Tuning a minibinder against a DNA repair methyltransferase

The starting design is a 75-residue minibinder that lays two helices against its target, a methylated-DNA--protein-cysteine methyltransferase from Alteromonadaceae.

Target sequence: MIKSNDFVEYLDSKFGTLEVSADQVGITAIRFVDDQVKLPNKSVFTQQAVAQLDEYFAGKRTHFNLSLNPKGTDFQHQVWRQLVTIGYGKTCSYAAIAKAINNPKAVRAVGAANGRNPLTIVVPCHRVIGSNGKLTGYAWGTSIKAGLLELEKSVV

Starting binder: LSEEEKEFIYEEYLFMAEFVFSMFIMEMEEKLEKLKKSKDKEEKKKILKEMAEDYEDFLEEQRNLFKDFLKQMAQ

This is the structural model for those sequences.
């Protein structure tokens, strides 16, 4: 849902600035931004997400416990729900995701949905890799994807 | 669904359908390059068979995306 009373908070990280957005139901977006173009307007949801993301970047958190309300098509939601099942420090292929949603031929569509993930890190699109191990199809670039994967491996 | 929600779903469907199509074209271009460089008759037959199978997979992918879109728009 797009509403005029959205909440927003910012978090600096070693990979860049994250913008965390929420509505009255839960977190609607987490994305890397160049500038803080909105005036912060905190909620319990944005405060919880920023705190948990801080812990994640410090290597102290391996899973998130947040209320999420991303917008998407039914297919996108199927993919994103499956992404959440990929464990911290682990990876999964696009083809494995397609199989897991009972749509084994939909590998390209899974890639599209993975790249449109509105909730970076919390929905772990960075943990999906090509079948040959390539770091492709990440919305924020392969450098950030590699950095996130390295962070997770250094803790395990 | 509100009119804004319908427009969002429509735009996301179009994005995914275009992405799937673009990826299919790129993969076909790669196979066509392999076909042009191949000098082995059996390798050529294998590439052509893979192209035909991949085309069928692509069609099913597009059909399922559209079906999901229609189902969601009917809500």
């Amino acid at each position: 849902m797009i509403k005029s009373n959205d909440f927003v908070e910012y978090l600096d990280s070693k990979f860049g600035t994250l913008e965390v957005s929420a509505d009255q139901v839960g977190i609607t977006a987490i994305r890397f931004v160049d500038d803080q173009v909105k005036l912060p307007n905190k909620s319990v949801f944005t405060q919880q997400a920023v705190a948990q993301l801080d812990e994640y970047f410090a290597g102290k958190r391996t899973h998130f416990n947040l209320s999420l309300n991303p917008k998407g098509t039914d297919f996108q939601h199927q993919v994103w729900r499956q992404l959440v099942t990929i464990g911290y420090g682990k990876t999964c292929s696009y083809a494995a995701i397609a199989k897991a949603i009972n749509n084994p031929k939909a590998v390209r569509a899974v890639g599209a949905a993975n790249g449109r993930n509105p909730l970076t890190i919390v929905v772990p699109c960075h943990r999906v890799i090509g079948s040959n191990g390539k770091l492709t199809g990440y919305a924020w670039g392969t450098s950030i994807k590699a950095g996130l994967l390295e962070l997770e491996k250094s803790v395990v | 669904l509100s009119e804004e929600e319908k427009e969002f779903i429509y735009e996301e469907y179009l994005f995914m359908a275009e992405f799937v199509f673009s990826m299919f074209i790129m993969e076909m271009e790669e196979k066509l390059e392999k076909l042009k460089k191949s000098k082995d008759k059996e390798e050529k037959k294998k590439i052509l068979k893979e192209m035909a199978e991949d085309y069928e997979d692509f069609l099913e992918e597009q059909r399922n995306l559209f079906k999901d879109f229609l189902k969601q728009m009917a809500q």

The binder's first helix runs from the target's Lys71 and Gly72 loop across a helical stretch where small alanines lie between Arg108 and Arg116. Its second helix brings acidic side chains toward the target's Lys105 and Arg108. All structures and binding effects here are computed, not measured, and reflect how a prediction model judges the interface. Every change is in the binder, and each trial builds on the current lead, initially the starting design.

What's your call on p.Phe8Asp: keep, cut, or indifferent? Cut; predicted binding worsens. The binder's Phe8, on the first helix, rests against the target's Lys71 and Gly72, and with aspartate there the binder has no reliable placement. A short, charged side chain probably cannot cover that loop as the ring does.

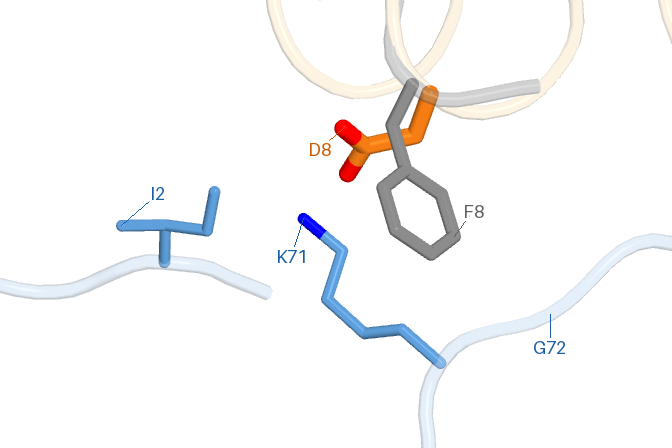
The p.Phe8Asp variant is overlaid on the earlier pose near target Lys71 and Gly72, with the old side chain gray, the new one orange and target residues blue. The close-ups each come from a single predicted structure, whose polar contacts are dashed; the text goes by what most predictions agree on, which may be fewer bonds.

Is binding better after p.Tyr13Lys, p.Phe24Leu and p.Glu61Lys, or not? Not; it is predicted to be far worse. In the current lead, Tyr13 grazes target Thr73 and Phe24 leans on target Arg108. Glu61, on the second helix, pairs with that arginine and hydrogen-bonds to the target backbone from Val107 to Ala109. The variant's pose is uncertain. Reversing the charge at 61 is a likely cause, though it isn't tested alone.

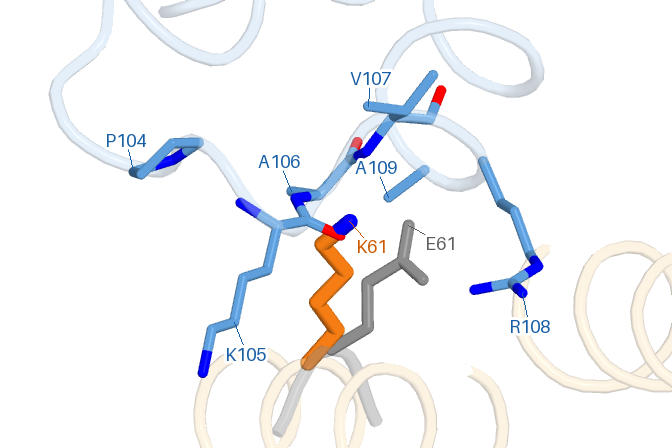
The p.Glu61Lys change is overlaid on the earlier pose beside target Lys105 through Ala109.

Would p.Phe24Leu, p.Glu61Leu and p.Leu65Tyr be a gain or a loss for binding? A large predicted loss, with no dependable pose. Leucine at 61 can make neither the glutamate's salt bridge nor its hydrogen bonds, and tyrosine may be too bulky where the binder's Leu65 meets target Ala109. Removing the ring at 24 could also contribute.

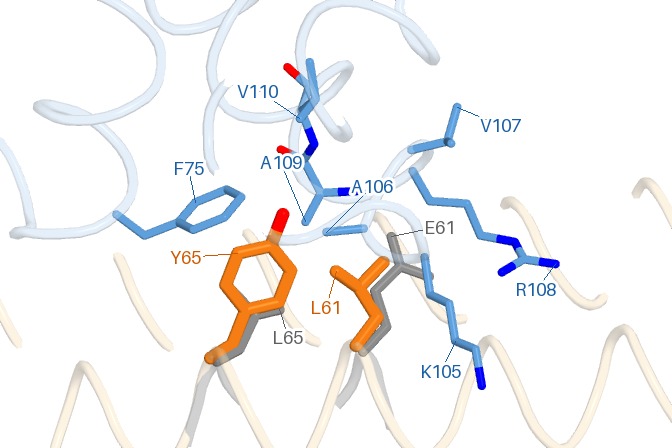
The p.Glu61Leu and p.Leu65Tyr changes are overlaid on the earlier pose near target Phe75, Arg108 and Ala109.

Keep, cut, or indifferent for p.Phe15Val, p.Met23Phe and p.Asp54Pro? Indifferent; computed binding is about flat, so the current lead stays. Val15 still touches target Arg116, which the binder's Phe19 now reaches too. Phe23 extends methionine's contact with target Arg108 to Gly111, Ala112 and Gly137, while Pro54 gives up a salt bridge to Arg108. Gains and losses may cancel.

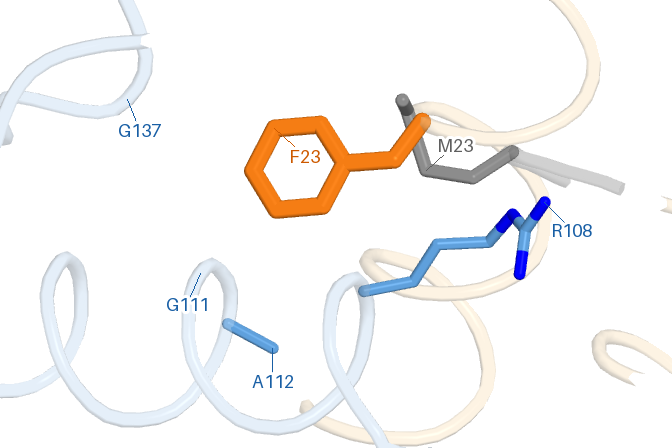
The p.Met23Phe change appears with target Arg108, Gly111, Ala112 and Gly137.

Does p.Met23Trp make binding better, or not? Far better in the prediction, and this becomes the current lead. Where methionine meets only target Arg108, tryptophan also lies against Tyr94 and Gly111. The binder's Glu12 and Phe15 gain packing on target Arg116 and Ala112 respectively, although its Asp57 loses a salt bridge to Lys105. The broad indole ring seems to fill space that methionine leaves open.

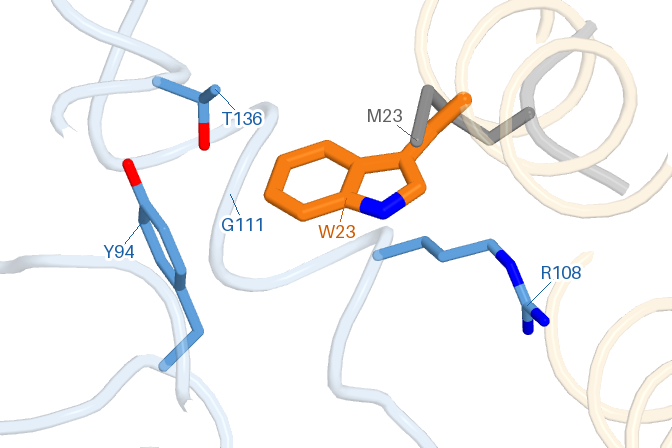
The p.Met23Trp change is shown among target Tyr94, Arg108 and Gly111.

Are p.Glu4Arg, p.Phe15Leu and p.Val20Gln a gain or a loss? A large loss in modelled binding, and the binder cannot be placed with confidence. Its Glu4 has no lasting contact to lose, but Phe15 covers target Ala112 and Arg116, and Val20 sits against Arg108 and Ala109. A longer, polar glutamine may fit poorly in valine's spot, though the effects can't be separated.

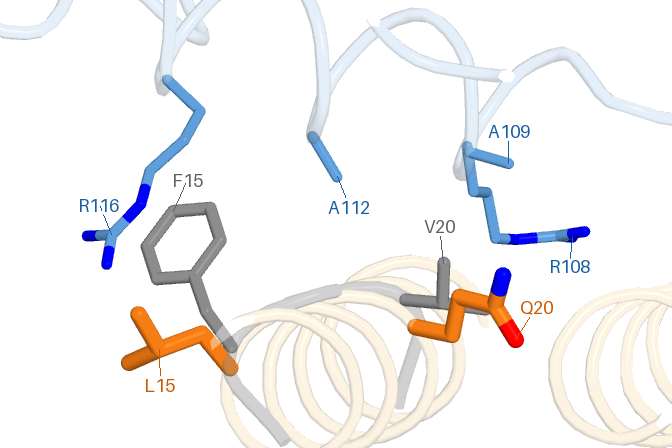
The p.Phe15Leu and p.Val20Gln changes are overlaid on the earlier pose by target Arg108, Ala109, Ala112 and Arg116.

How would you call p.Glu12Gln, p.Asp57Tyr and p.Glu60Val: keep, cut, or indifferent? Cut; predicted binding falls sharply. In the current lead, Glu12 forms a salt bridge with target Arg116, while Asp57 touches target Lys105 and Glu60 pairs with its charge. No trustworthy pose emerges for the variant, plausibly because so much negative charge disappears opposite a positive surface.

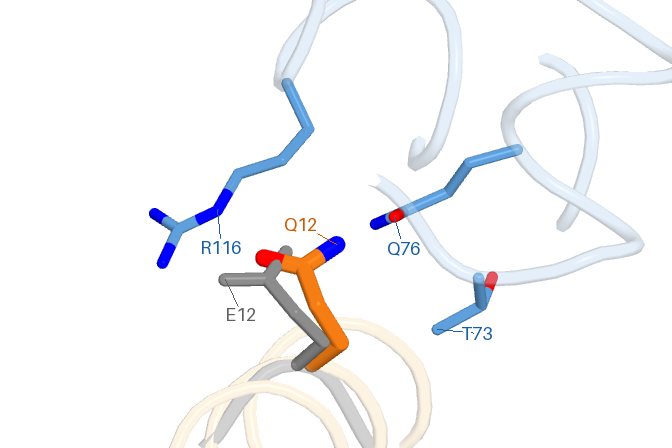
The p.Glu12Gln change is overlaid on the earlier pose with target Thr73, Gln76 and Arg116.

Is binding better with p.Val20Ile, p.Phe24Met and p.Glu27Lys? No, it is expected to be far worse. These first-helix positions all meet target Arg108 in the current lead, Glu27 through a salt bridge. The new contacts are uncertain, but lysine at 27 would turn attraction into repulsion, and the other changes may disturb the packing around the arginine.

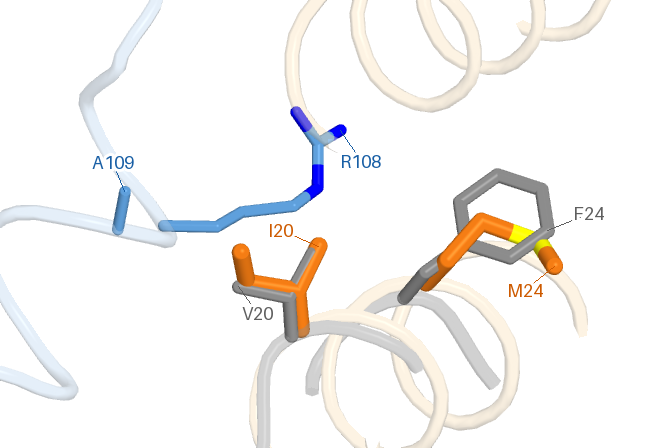
The p.Val20Ile and p.Phe24Met changes appear beside target Arg108 and Ala109.

Would p.Glu12Ser be a gain or a loss? A large loss, by prediction. The binder's Glu12 touches target Thr73, hydrogen-bonds to Gln76 and pairs with Arg116, whereas serine hardly reaches any of them. The binder's Gln72 also loses its hydrogen bond to the backbone of target Asp74. This lone change suggests that position 12 needs glutamate's reach, probably along with its charge.

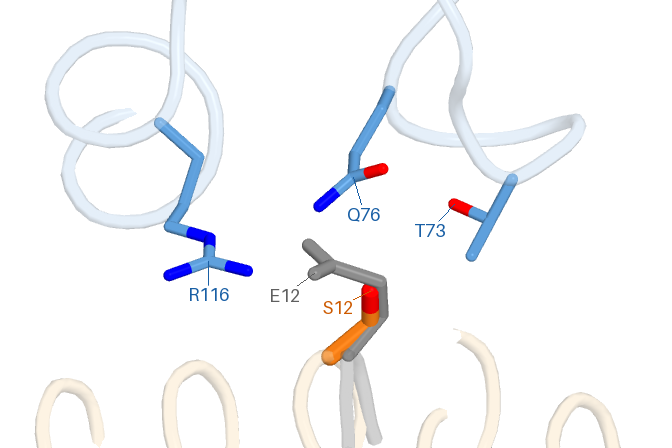
The p.Glu12Ser change is shown with target Thr73, Gln76 and Arg116.

Do you keep, cut, or shrug at p.Phe8His, p.Met16Tyr and p.Gln72Tyr? Cut; computed binding is much worse. His8 lets go of target Lys71 and Gly72, and Tyr72 of Thr73 and Asp74. Tyr16 retains most of methionine's contacts, missing target Ala109 but adding a hydrogen bond to Gln76. New polar links elsewhere, including binder Glu30 to target Asn132, apparently fail to offset the losses around the loop.

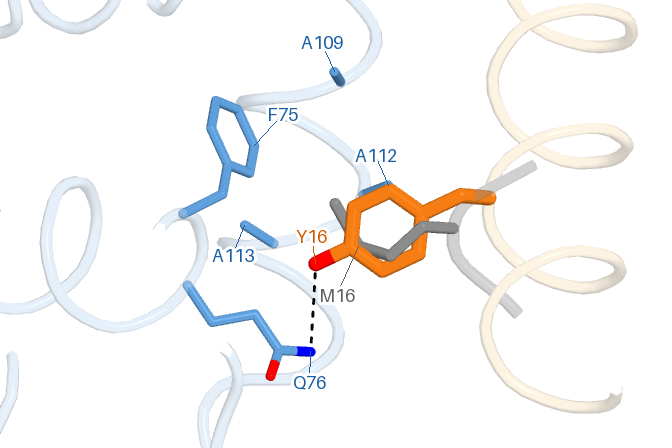
The p.Met16Tyr change sits among target Phe75, Gln76, Ala109, Ala112 and Ala113.

After p.Phe15Tyr, p.Glu61Ala and p.Gln72Lys, is binding better or not? Not; the prediction is far worse. Tyr15 preserves the ring's contacts with target Ala112 and Arg116. Ala61, however, loses the glutamate's whole network around target Arg108, and Lys72 no longer holds Thr73 or Asp74. The second-helix changes look responsible, in unknown shares.

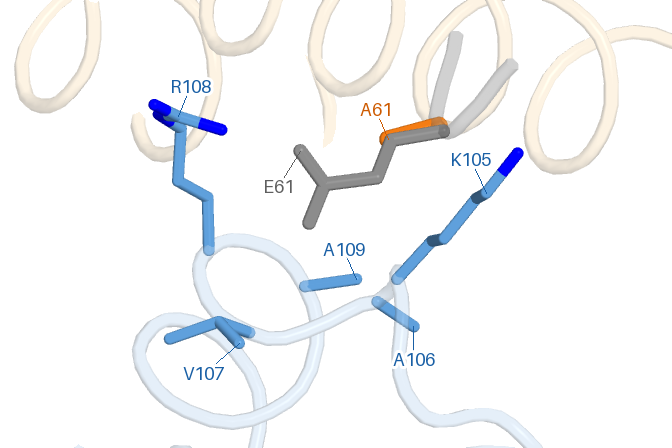
The p.Glu61Ala change appears opposite target Lys105 through Ala109.

Would p.Phe15Tyr, p.Glu60Ser and p.Gln72Glu bring a gain or a loss? A predicted gain, and all three join Trp23 in the current lead. Tyr15 touches the same target residues as phenylalanine, and Ser60 drops a salt bridge to target Lys105. Glu72 stays on target Thr73 but loses the backbone hydrogen bond to Asp74 and brings a like charge near it. These contacts don't explain the improvement.

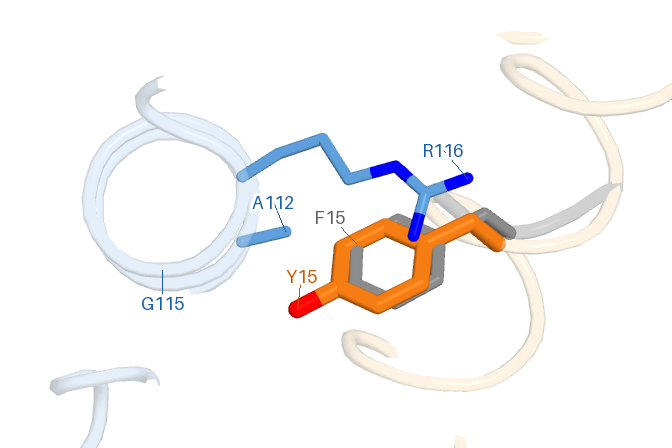
The p.Phe15Tyr change is shown by target Ala112, Gly115 and Arg116.

What about p.Phe19Tyr, p.Phe21Thr and p.Phe24Leu: keep, cut, or indifferent? Indifferent; modelled binding is about level, and none is carried forward. The ring at 19 stays on target Gly111 and Ala112 while trading Gly137 for Leu135 and Thr136. Position 21 has no stable contact either way, and Leu24 only brushes target Arg108. New loop contact may balance the thinner packing at 24.

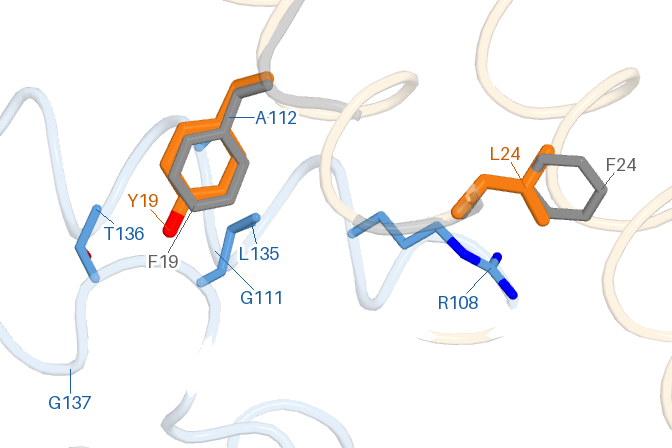
The p.Phe19Tyr and p.Phe24Leu changes appear with target Arg108, Gly111, Ala112, Leu135 and Thr136.

Is binding better after p.Ile9Leu, p.Phe19Tyr and p.Lys71Arg, or not? Better, yes, as computed, and the current lead takes all three. Binder positions 9 and 71 previously have no consistent partner; now Leu9 grazes target Thr73 and Arg71 forms a salt bridge with target Asp74. Tyr19 keeps its place on target Gly111 and Ala112 and hydrogen-bonds to the Gly137 backbone. The new polar links plausibly help, but tyrosine also appears in the preceding flat result, so it cannot simply take the credit.

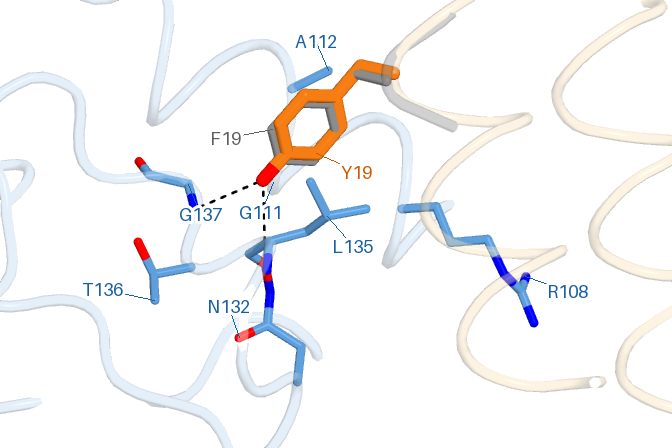
The p.Phe19Tyr change is shown near target Gly111, Ala112 and Gly137.

Is p.Met16Leu a gain or a loss for binding? A predicted loss. The binder's Met16 nestles among target Phe75, Gln76, Ala109, Ala112 and Ala113, while leucine reaches only Gln76 and Ala112. Both side chains are hydrophobic, so shape is the likely difference: flexible, unbranched methionine can follow a surface that leucine cannot.

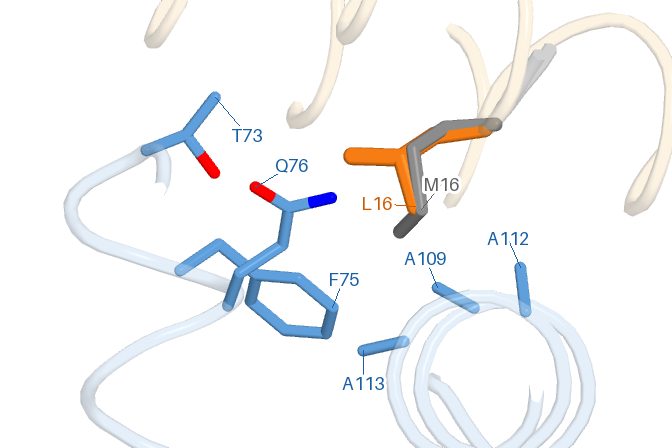
The p.Met16Leu change appears among target Phe75, Gln76, Ala109, Ala112 and Ala113.

Your call on p.Glu12Gln, p.Tyr15Glu and p.Trp23Tyr: keep, cut, or indifferent? Cut; binding is expected to worsen. Gln12 hydrogen-bonds to target Gln76 and Arg116, and the salt bridge to Arg116 passes to Glu15, which loses the ring's contact with Ala112. Tyr23 stays on target Arg108 but misses Tyr94. Relocating the charge apparently does not make up for the reduced packing.

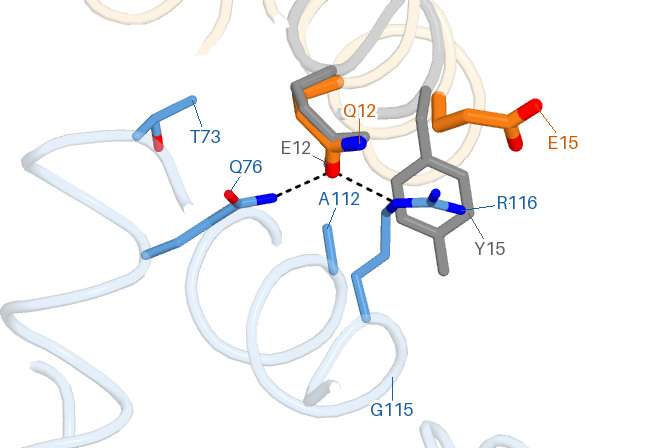
The p.Glu12Gln and p.Tyr15Glu changes are shown with target Thr73, Gln76, Ala112 and Arg116.

Do p.Phe8Glu, p.Tyr15Leu and p.Val20Arg leave binding better, or not? Not; it is predicted to be far worse, with no reliable pose. The binder loses the rings that cover the target's Lys71 and Gly72 loop and its Ala112 and Arg116. Arginine at 20 would also put bulk and positive charge beside target Arg108. Any of these could contribute.

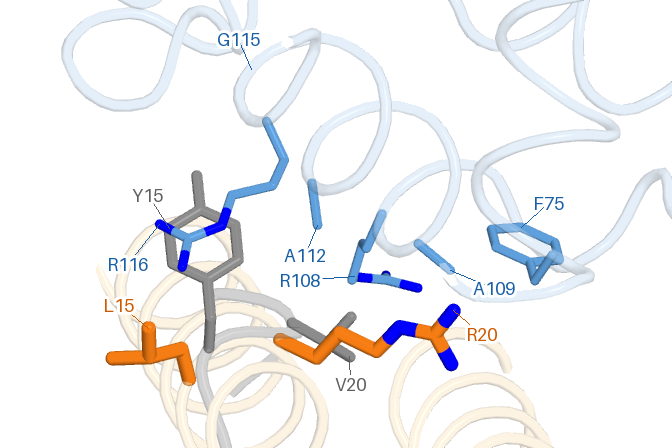
The p.Tyr15Leu and p.Val20Arg changes are overlaid on the earlier pose near target Arg108, Ala109, Ala112 and Arg116.

The best design overall carries p.Ile9Leu, p.Phe15Tyr, p.Phe19Tyr, p.Met23Trp, p.Glu60Ser, p.Lys71Arg and p.Gln72Glu. Its interface is modelled with confidence, and its predicted binding is far better than the starting design's.

Final binder: LSEEEKEFLYEEYLYMAEYVFSWFIMEMEEKLEKLKKSKDKEEKKKILKEMAEDYEDFLSEQRNLFKDFLREMAQ

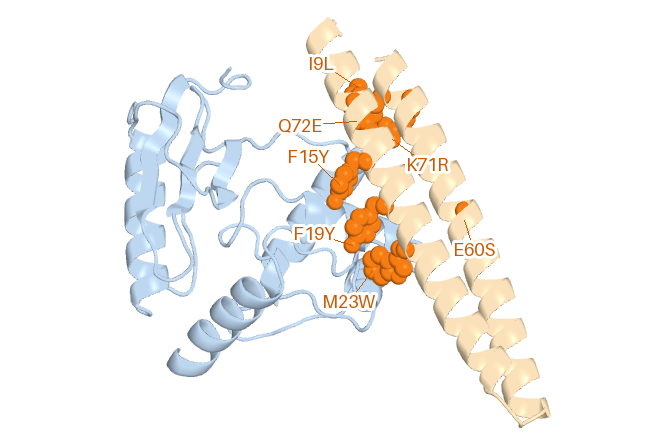
The final complex has the target in pale blue and the binder in pale orange, with side chains that differ from the start as orange spheres.

For this target, the predictions favor a first helix that combines broad packing with well-placed acids. The clearest evidence comes from lone changes, which support tryptophan at 23 against target Tyr94 and Arg108, glutamate at 12 reaching Gln76 and Arg116, methionine at 16 over the alanine patch, and phenylalanine at 8 on the loop by Gly72.

Grouped changes give less certain guidance. They favor glutamate at binder position 61 for target Arg108 and the neighboring backbone, since every variant that replaces it fares far worse, along with a compact valine at 20 and an acid at 27. Tyrosines at 15 and 19, and an arginine at 71 facing target Asp74, belong to improved designs without being tested alone. The acids at binder positions 54 and 60 appear more dispensable.

The predictions argue against putting positive charge near target Arg108, shortening the binder's Glu12, swapping its Met16 for branched leucine, or placing polar or charged side chains at positions 8 and 20.